Interviewer: An arginine juts from a helix of the target, a ChrB N-terminal domain-containing protein from Chloroflexota, at a site otherwise rich in glutamates.

The target sequence is: MDWLLFTYWLPAEPSRKRVFVWRQLKKLGALSMEGAGWLIPNAEPFAMKIKDIYKSVEELEGTANLYSVSDFSEAQEQRAIQRFQHERDREYAEIIKECHKMLRHMERERQHQEFNFEEVQELEGDLEKINRWLAEARERDFWDVATREEVEELIREAETGLAAFTQETFERMQNLEPENGKDTDIDNIERRN

The starting binder, a nanobody numbered sequentially along its chain, is: QVQLVQSGGGLVQAGGSLRLSCAASVRMSSLRLMGWYRQAPGKQRELVADISRRGYTDYADSGKGRFTISRDNAKNTVYLQMNRLKPEDTAVYYCHALLLESFFESAWGQGTQVTVSS

Modelled complex:
Amino acid sequence: MDWLLFTYWLPAEPSRKRVFVWRQLKKLGALSMEGAGWLIPNAEPFAMKIKDIYKSVEELEGTANLYSVSDFSEAQEQRAIQRFQHERDREYAEIIKECHKMLRHMERERQHQEFNFEEVQELEGDLEKINRWLAEARERDFWDVATREEVEELIREAETGLAAFTQETFERMQNLEPENGKDTDIDNIERRN
Amino acid sequence: QVQLVQSGGGLVQAGGSLRLSCAASVRMSSLRLMGWYRQAPGKQRELVADISRRGYTDYADSGKGRFTISRDNAKNTVYLQMNRLKPEDTAVYYCHALLLESFFESAWGQGTQVTVSS
């Protein structure tokens, strides 16, 4: 397949310009070739996004180069693909951990009978962050790593759990009678029943 | 309904190792997360490690690098291998599981004492 190699130069000072470009390359999911440049697939949306980064380098008074590369050895290409897939798999694994933290959070709030609007808002915020993270990871996931499906399944489970938590909170507020029990100290698992 | 039966634990010298086991009364495929919490005297119960239905693990900083969680689906059992134990690891260790079919339901093991002497 076709690849793009991106190289750039920016003055050593101020380092903030180099950090900015580096961050954009990382967000794109480009592979660092450790001084030889940055490698990405020559395909949309990556090809368009790397051109935007190219323009950013020029606006920062740097120099950028973009090369088309097509004669990878079979072994080189497979290693590059595996690096891209591994980075996506690691990222999805982190999102899975966040989904499980949210599920544990909801379970603790139910055990402590802490059904209130502030908790609903916090959980909604957590889910929004997780969904945004997944959307960003998917934009870099050229080969569609299988772990993405597990993330999406867990998000659906978290959505269902949040809906149930929200419904319970609404019902308690309408009925006027939650026995506010214990403090909302999350570390207090002892409030087991 | 779901029952978790723990085994392992006991007294060990600092630097030693212990393996905790937790057998579930249901298949591992019926649980979202299974793992271990601990509670030291005067402290709140804290997560130590857990493992998801598909094998993803998470570790608290206090045991990262020394503790390993694993599972045996055929035996419906989760293990916590604890190496290079420190006196700070002294606590009652509880197995915990989140049920797959009920988002807010969980089960706890009976607890086992781990004591690390210096």

How do they meet?

Designer: That arginine, target Arg104, forms salt bridges with binder Asp50 and Asp58, while binder arginines pair with target Glu150, Glu153 and Glu157. All structures and binding outcomes here are computed, not measured.

Interviewer: Does Ser106Phe weaken or strengthen the binder's grip?

Designer: It weakens the predicted grip. In CDR3, the binder's serine hydrogen-bonds to target Glu107 and Gln111. A phenyl ring cannot, which may explain why no reliable pose emerges.

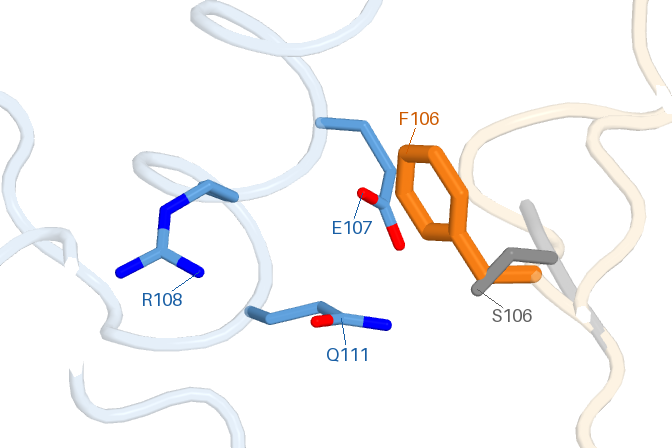
Ser106Phe overlaid on the earlier pose near target Glu107 and Gln111, with the old side chain gray, the new orange and target residues blue. The close-ups each come from a single predicted structure, whose polar contacts are dashed; the description keeps to bonds found in a majority of the models.

Interviewer: Does Leu100Phe improve binding, or is it a liability?

Designer: It's a predicted liability. This CDR3 leucine only grazes target Glu157, and with phenylalanine the binder's placement becomes uncertain. The ring may be too bulky.

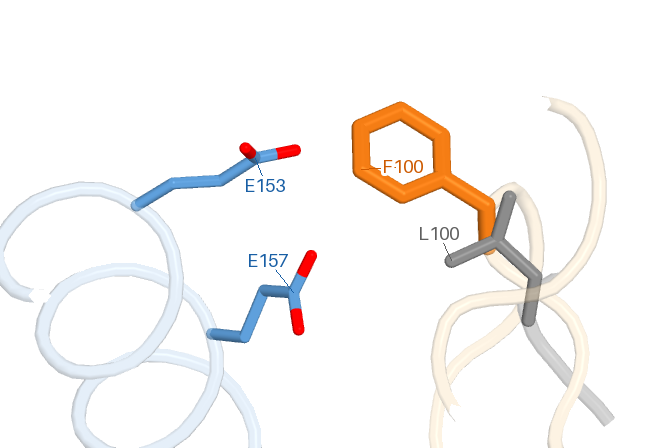
Leu100Phe beside target Glu153 and Glu157.

Interviewer: Does Arg54Gly/Phe104Leu impair binding?

Designer: Yes, modelled binding is impaired. Binder Arg54 originally pairs with target Glu150 and Glu153, and binder Phe104 rests against target Arg110, Ala164 and Phe165. The new design has no dependable pose to explain the loss.

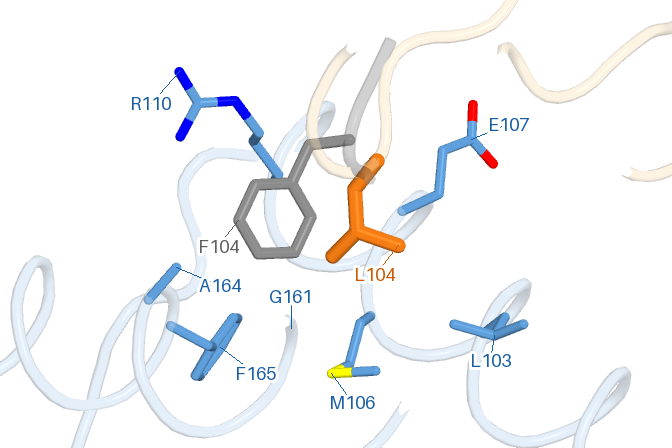
Phe104Leu overlaid on the earlier pose near target Arg110, Ala164 and Phe165.

Interviewer: What's the verdict on Ser102Asp/Phe103Gly/Phe104Leu?

Designer: Favourable: predicted binding improves, making this the working design. In CDR3, Asp102 reaches target Thr160, Gly103 gives up the ring's packing, and Leu104 settles against target Leu103 and Met106. The binder shifts, and its Arg32 gains salt bridges to target Glu150 and Glu153, although its Arg54 loses Glu153. Smaller side chains may allow better seating, but no single replacement can take the credit.

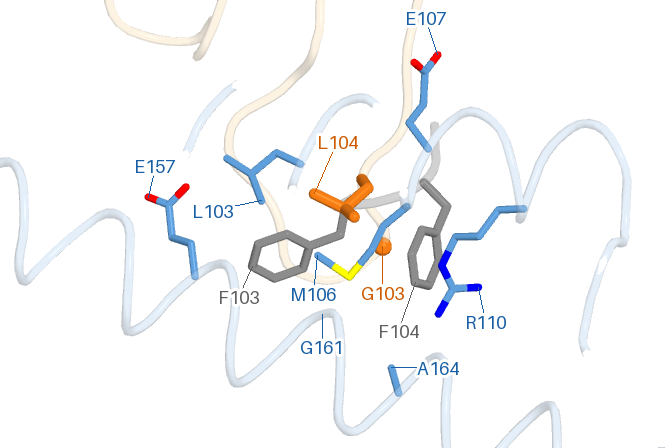
Phe103Gly and Phe104Leu near target Leu103, Met106 and Arg110.

Interviewer: Does Arg32Trp/Asp50Gln/Ser106His loosen or tighten that design's grip?

Designer: It loosens the computed grip greatly, leaving no credible pose. The likely costs are the charges facing the target's glutamate cluster and Arg104, and the small hydroxyl bonding to target Glu107 and Gln111.

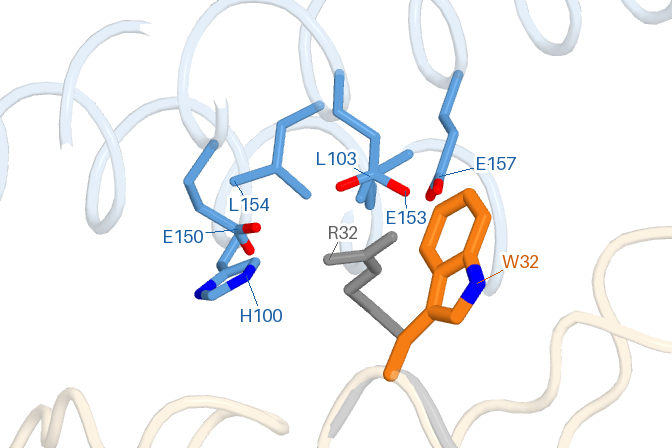
Arg32Trp overlaid on the earlier pose near target Glu150, Glu153 and Glu157.

Interviewer: Is Arg54Gly alone an improvement or a liability?

Designer: It improves predicted binding and is carried forward. Binder positions 54 and 32 both lose salt bridges to target Glu150, so the contacts don't explain the gain. Still, a replacement from a losing combination can help in another setting.

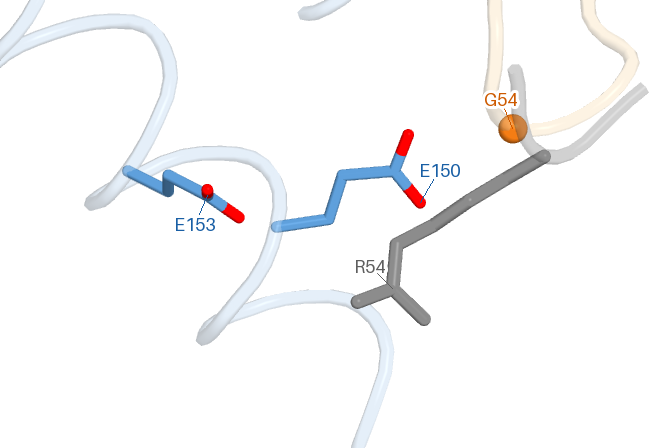
Arg54Gly beside target Glu150 and Glu153.

Interviewer: Does Leu100Val impair binding?

Designer: No, it improves modelled binding and joins the working design. Valine nestles against target Glu157, which leucine only brushes. Binder Arg53 gains a salt bridge to that glutamate, and binder Arg32 recovers target Glu150. Given the phenylalanine result, a compact side chain seems to fit best.

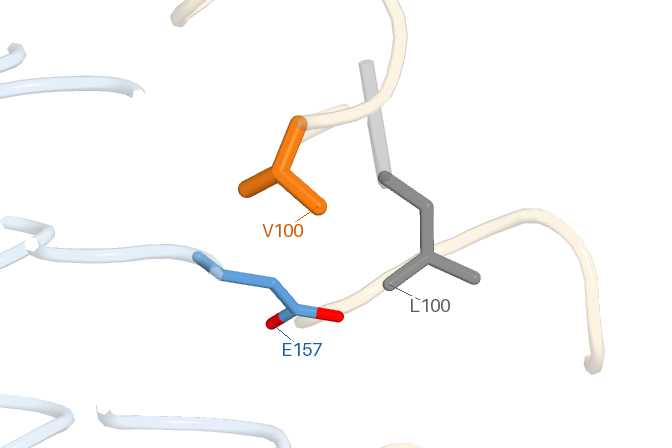
Leu100Val beside target Glu157, with the old binder overlaid on the new pose.

Interviewer: What's the verdict on Arg32Pro/Tyr56Arg/His96Ser?

Designer: Unfavourable, with far weaker predicted binding. The pose shifts, proline forfeits CDR1's salt bridges to the target glutamates, and serine loses histidine's hydrogen bond to target Glu107. Those losses plausibly matter, whereas binder Arg56 retains tyrosine's contact with target Ala93 and Ile96.

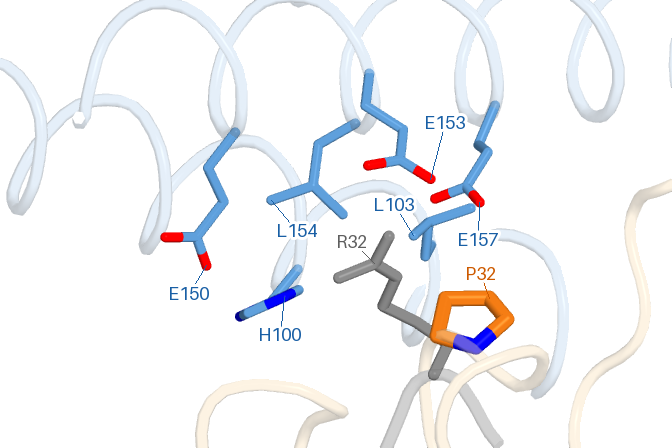
Arg32Pro near target Glu150, Glu153 and Glu157.

Interviewer: Does Leu33Val/Asp58Glu/Leu98Gly weaken or strengthen the grip?

Designer: It sharply weakens the expected grip, and no trustworthy pose remains. In the working design, Leu33 lies against target His100, Leu98 against target Leu103 and Glu107, and Asp58 pairs with target Arg104. Glutamate preserves the charge, so trimming the leucines is a plausible, unisolated cause.

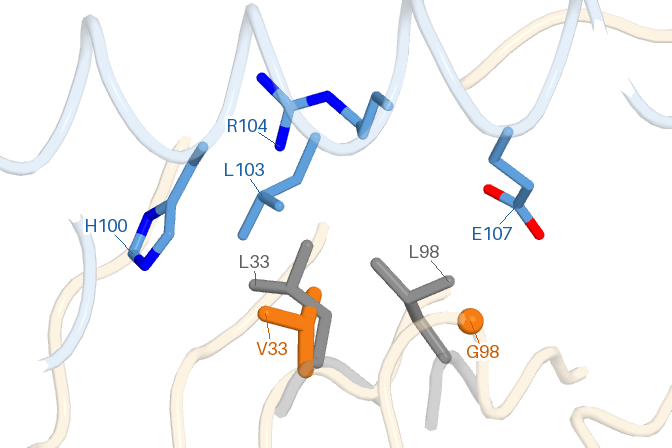
Leu33Val and Leu98Gly overlaid on the earlier pose near target His100, Leu103 and Glu107.

Interviewer: Does Tyr56Ala/Ser106Arg improve binding, or is it a liability?

Designer: It's a large predicted liability, with the binder's placement unresolved. Alanine probably sacrifices tyrosine's cover of target Ala93 and Ile96. Arginine, despite its complementary charge, may be too long to replace serine against target Glu107.

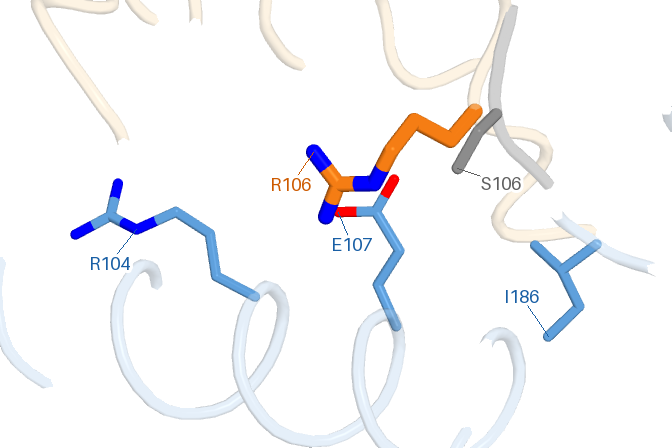
Ser106Arg overlaid on the earlier pose near target Arg104 and Glu107.

Interviewer: Does Asp50Glu/Leu104Ile impair binding?

Designer: No, computed binding is essentially intact. Glutamate keeps the salt bridge to target Arg104. Isoleucine keeps target Met106 and Arg110, adding packing and a backbone hydrogen bond to the latter. These conservative replacements bring no clear gain and aren't kept.

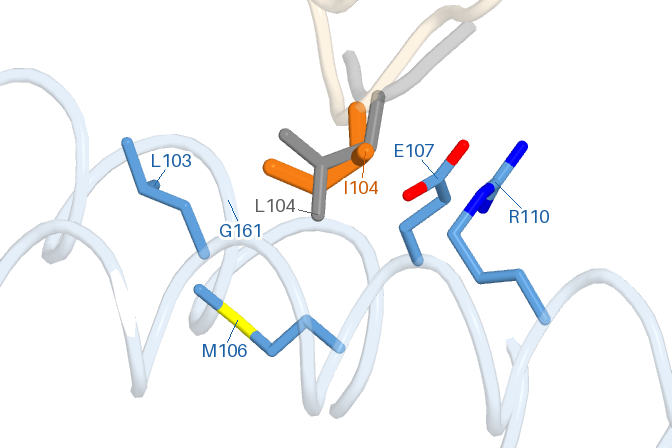
Leu104Ile near target Met106, Glu107, Arg110 and Gly161.

Interviewer: What's the verdict on Met34Ile/Asp58His?

Designer: Favourable: predicted binding improves, and both enter the working design. Histidine trades aspartate's salt bridge for packing against target Arg104. The pose shifts, bringing binder Tyr37 against target Gln111 and binder Ser52 against target His100. Binder residue 34 has no stable target contact before or after, but might influence CDR1's shape, so either replacement could contribute.

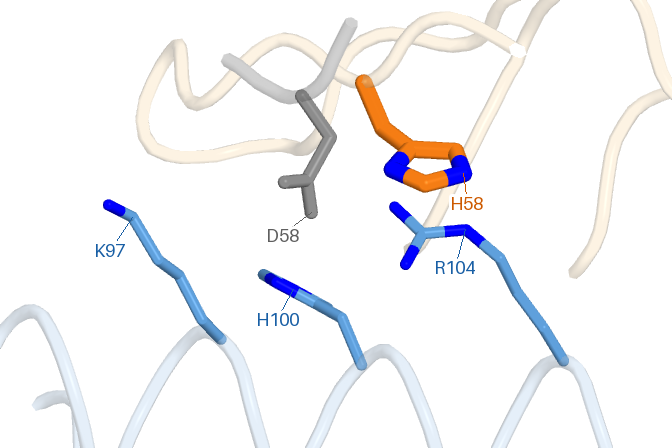
Asp58His near target Lys97, His100 and Arg104.

Interviewer: Does Arg32His loosen or tighten the grip?

Designer: It loosens the modelled grip. Arginine's salt bridges to target Glu153 and Glu157 give way to a hydrogen bond with Glu157. Shorter and mostly neutral, histidine probably suits this acidic patch less well.

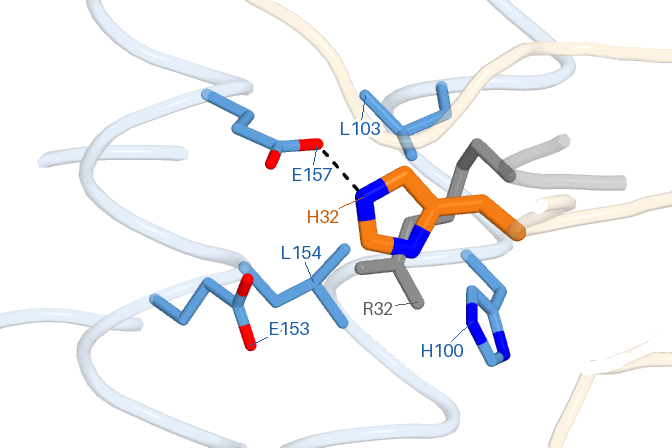
Arg32His near target Glu153, Leu154 and Glu157.

Interviewer: Is Tyr56Arg/Glu101Pro/Leu104Phe an improvement or a liability?

Designer: A severe liability in the prediction, with no convincing pose. Binder Glu101 only skims target Thr160, but proline could distort CDR3. Phenylalanine might crowd target Met106 and Arg110, and arginine puts charge beside nonpolar target Ala93 and Ile96. Their effects can't be separated.

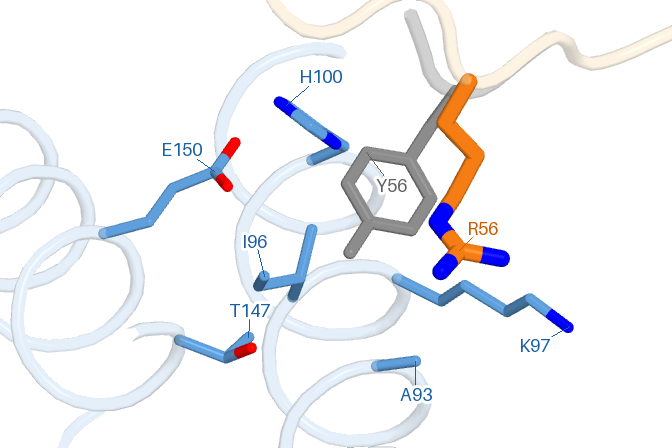
Tyr56Arg overlaid on the earlier pose near target Ala93, Ile96 and Lys97.

Interviewer: Does Arg32His/His58Gln impair binding?

Designer: Yes, predicted binding is badly impaired. The binder sits differently: its residue 32 leaves the glutamates for target Ala93, and its residue 58 leaves target Arg104 for His86. Changing both may remove the anchors that orient it.

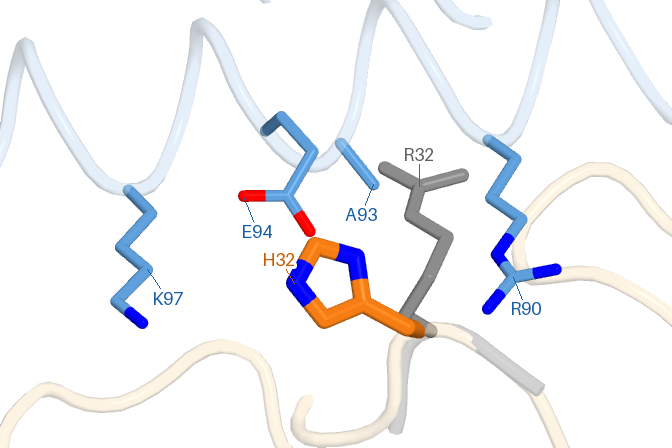
Arg32His near target Arg90, Ala93 and Glu94, with the old binder overlaid on the new pose.

Interviewer: What's the verdict on Arg53Tyr?

Designer: Neutral: expected binding is about the same, so the working design stands. This CDR2 position loses its salt bridges to target Glu153 and Glu157, while binder Tyr56 gains contact with target Lys97 and His100, perhaps compensating.

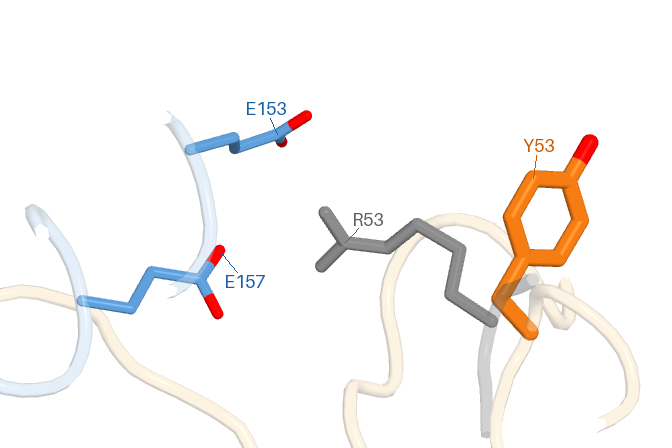
Arg53Tyr with target Glu153 and Glu157.

Interviewer: Does Ser106Asn weaken or strengthen the grip?

Designer: It greatly weakens the predicted grip, leaving the pose uncertain. Serine hydrogen-bonds to target Glu107, and although asparagine is also polar, it is larger. Every larger residue tried here appears in a poorer design, suggesting little spare room.

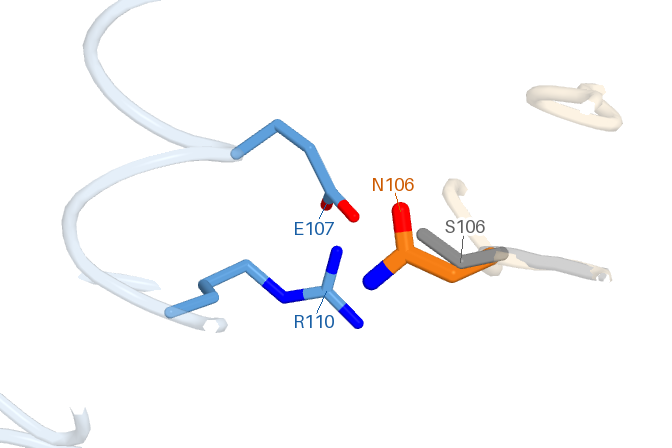
Ser106Asn overlaid on the earlier pose near target Glu107 and Arg110.

Interviewer: Which design comes out best overall?

Designer: The one carrying Met34Ile/Arg54Gly/Asp58His/Leu100Val/Ser102Asp/Phe103Gly/Phe104Leu. Its predicted binding is far better than the starting design's, and its interface is modelled with confidence.

Its sequence is: QVQLVQSGGGLVQAGGSLRLSCAASVRMSSLRLIGWYRQAPGKQRELVADISRGGYTHYADSGKGRFTISRDNAKNTVYLQMNRLKPEDTAVYYCHALLVEDGLESAWGQGTQVTVSS

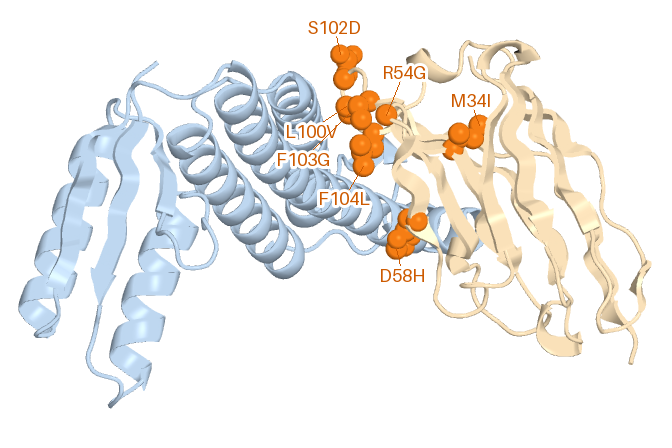
The whole final complex, with the target pale blue, the binder pale orange and side chains that differ from the start as orange spheres.

Interviewer: So what does this target want from a binder?

Designer: The predictions favour a long positive side chain at binder position 32 for target Glu153 and Glu157, a small hydroxyl at 106 for target Glu107, and compact valine at 100 against target Glu157. The binder's arginines at 53 and 54 appear dispensable, with glycine preferred at 54.

Less directly, combined replacements support an acid at binder position 50 and histidine at 58 around target Arg104, plus glycine at 103 and an aliphatic residue at 104, facing target Met106 and Arg110. They also suggest keeping binder Leu33, Tyr56 and Leu98 for packing, and His96 for hydrogen bonding. On the binder, the predictions argue against enlarging Ser106, putting an aromatic ring at 100, or removing the charge from Arg32.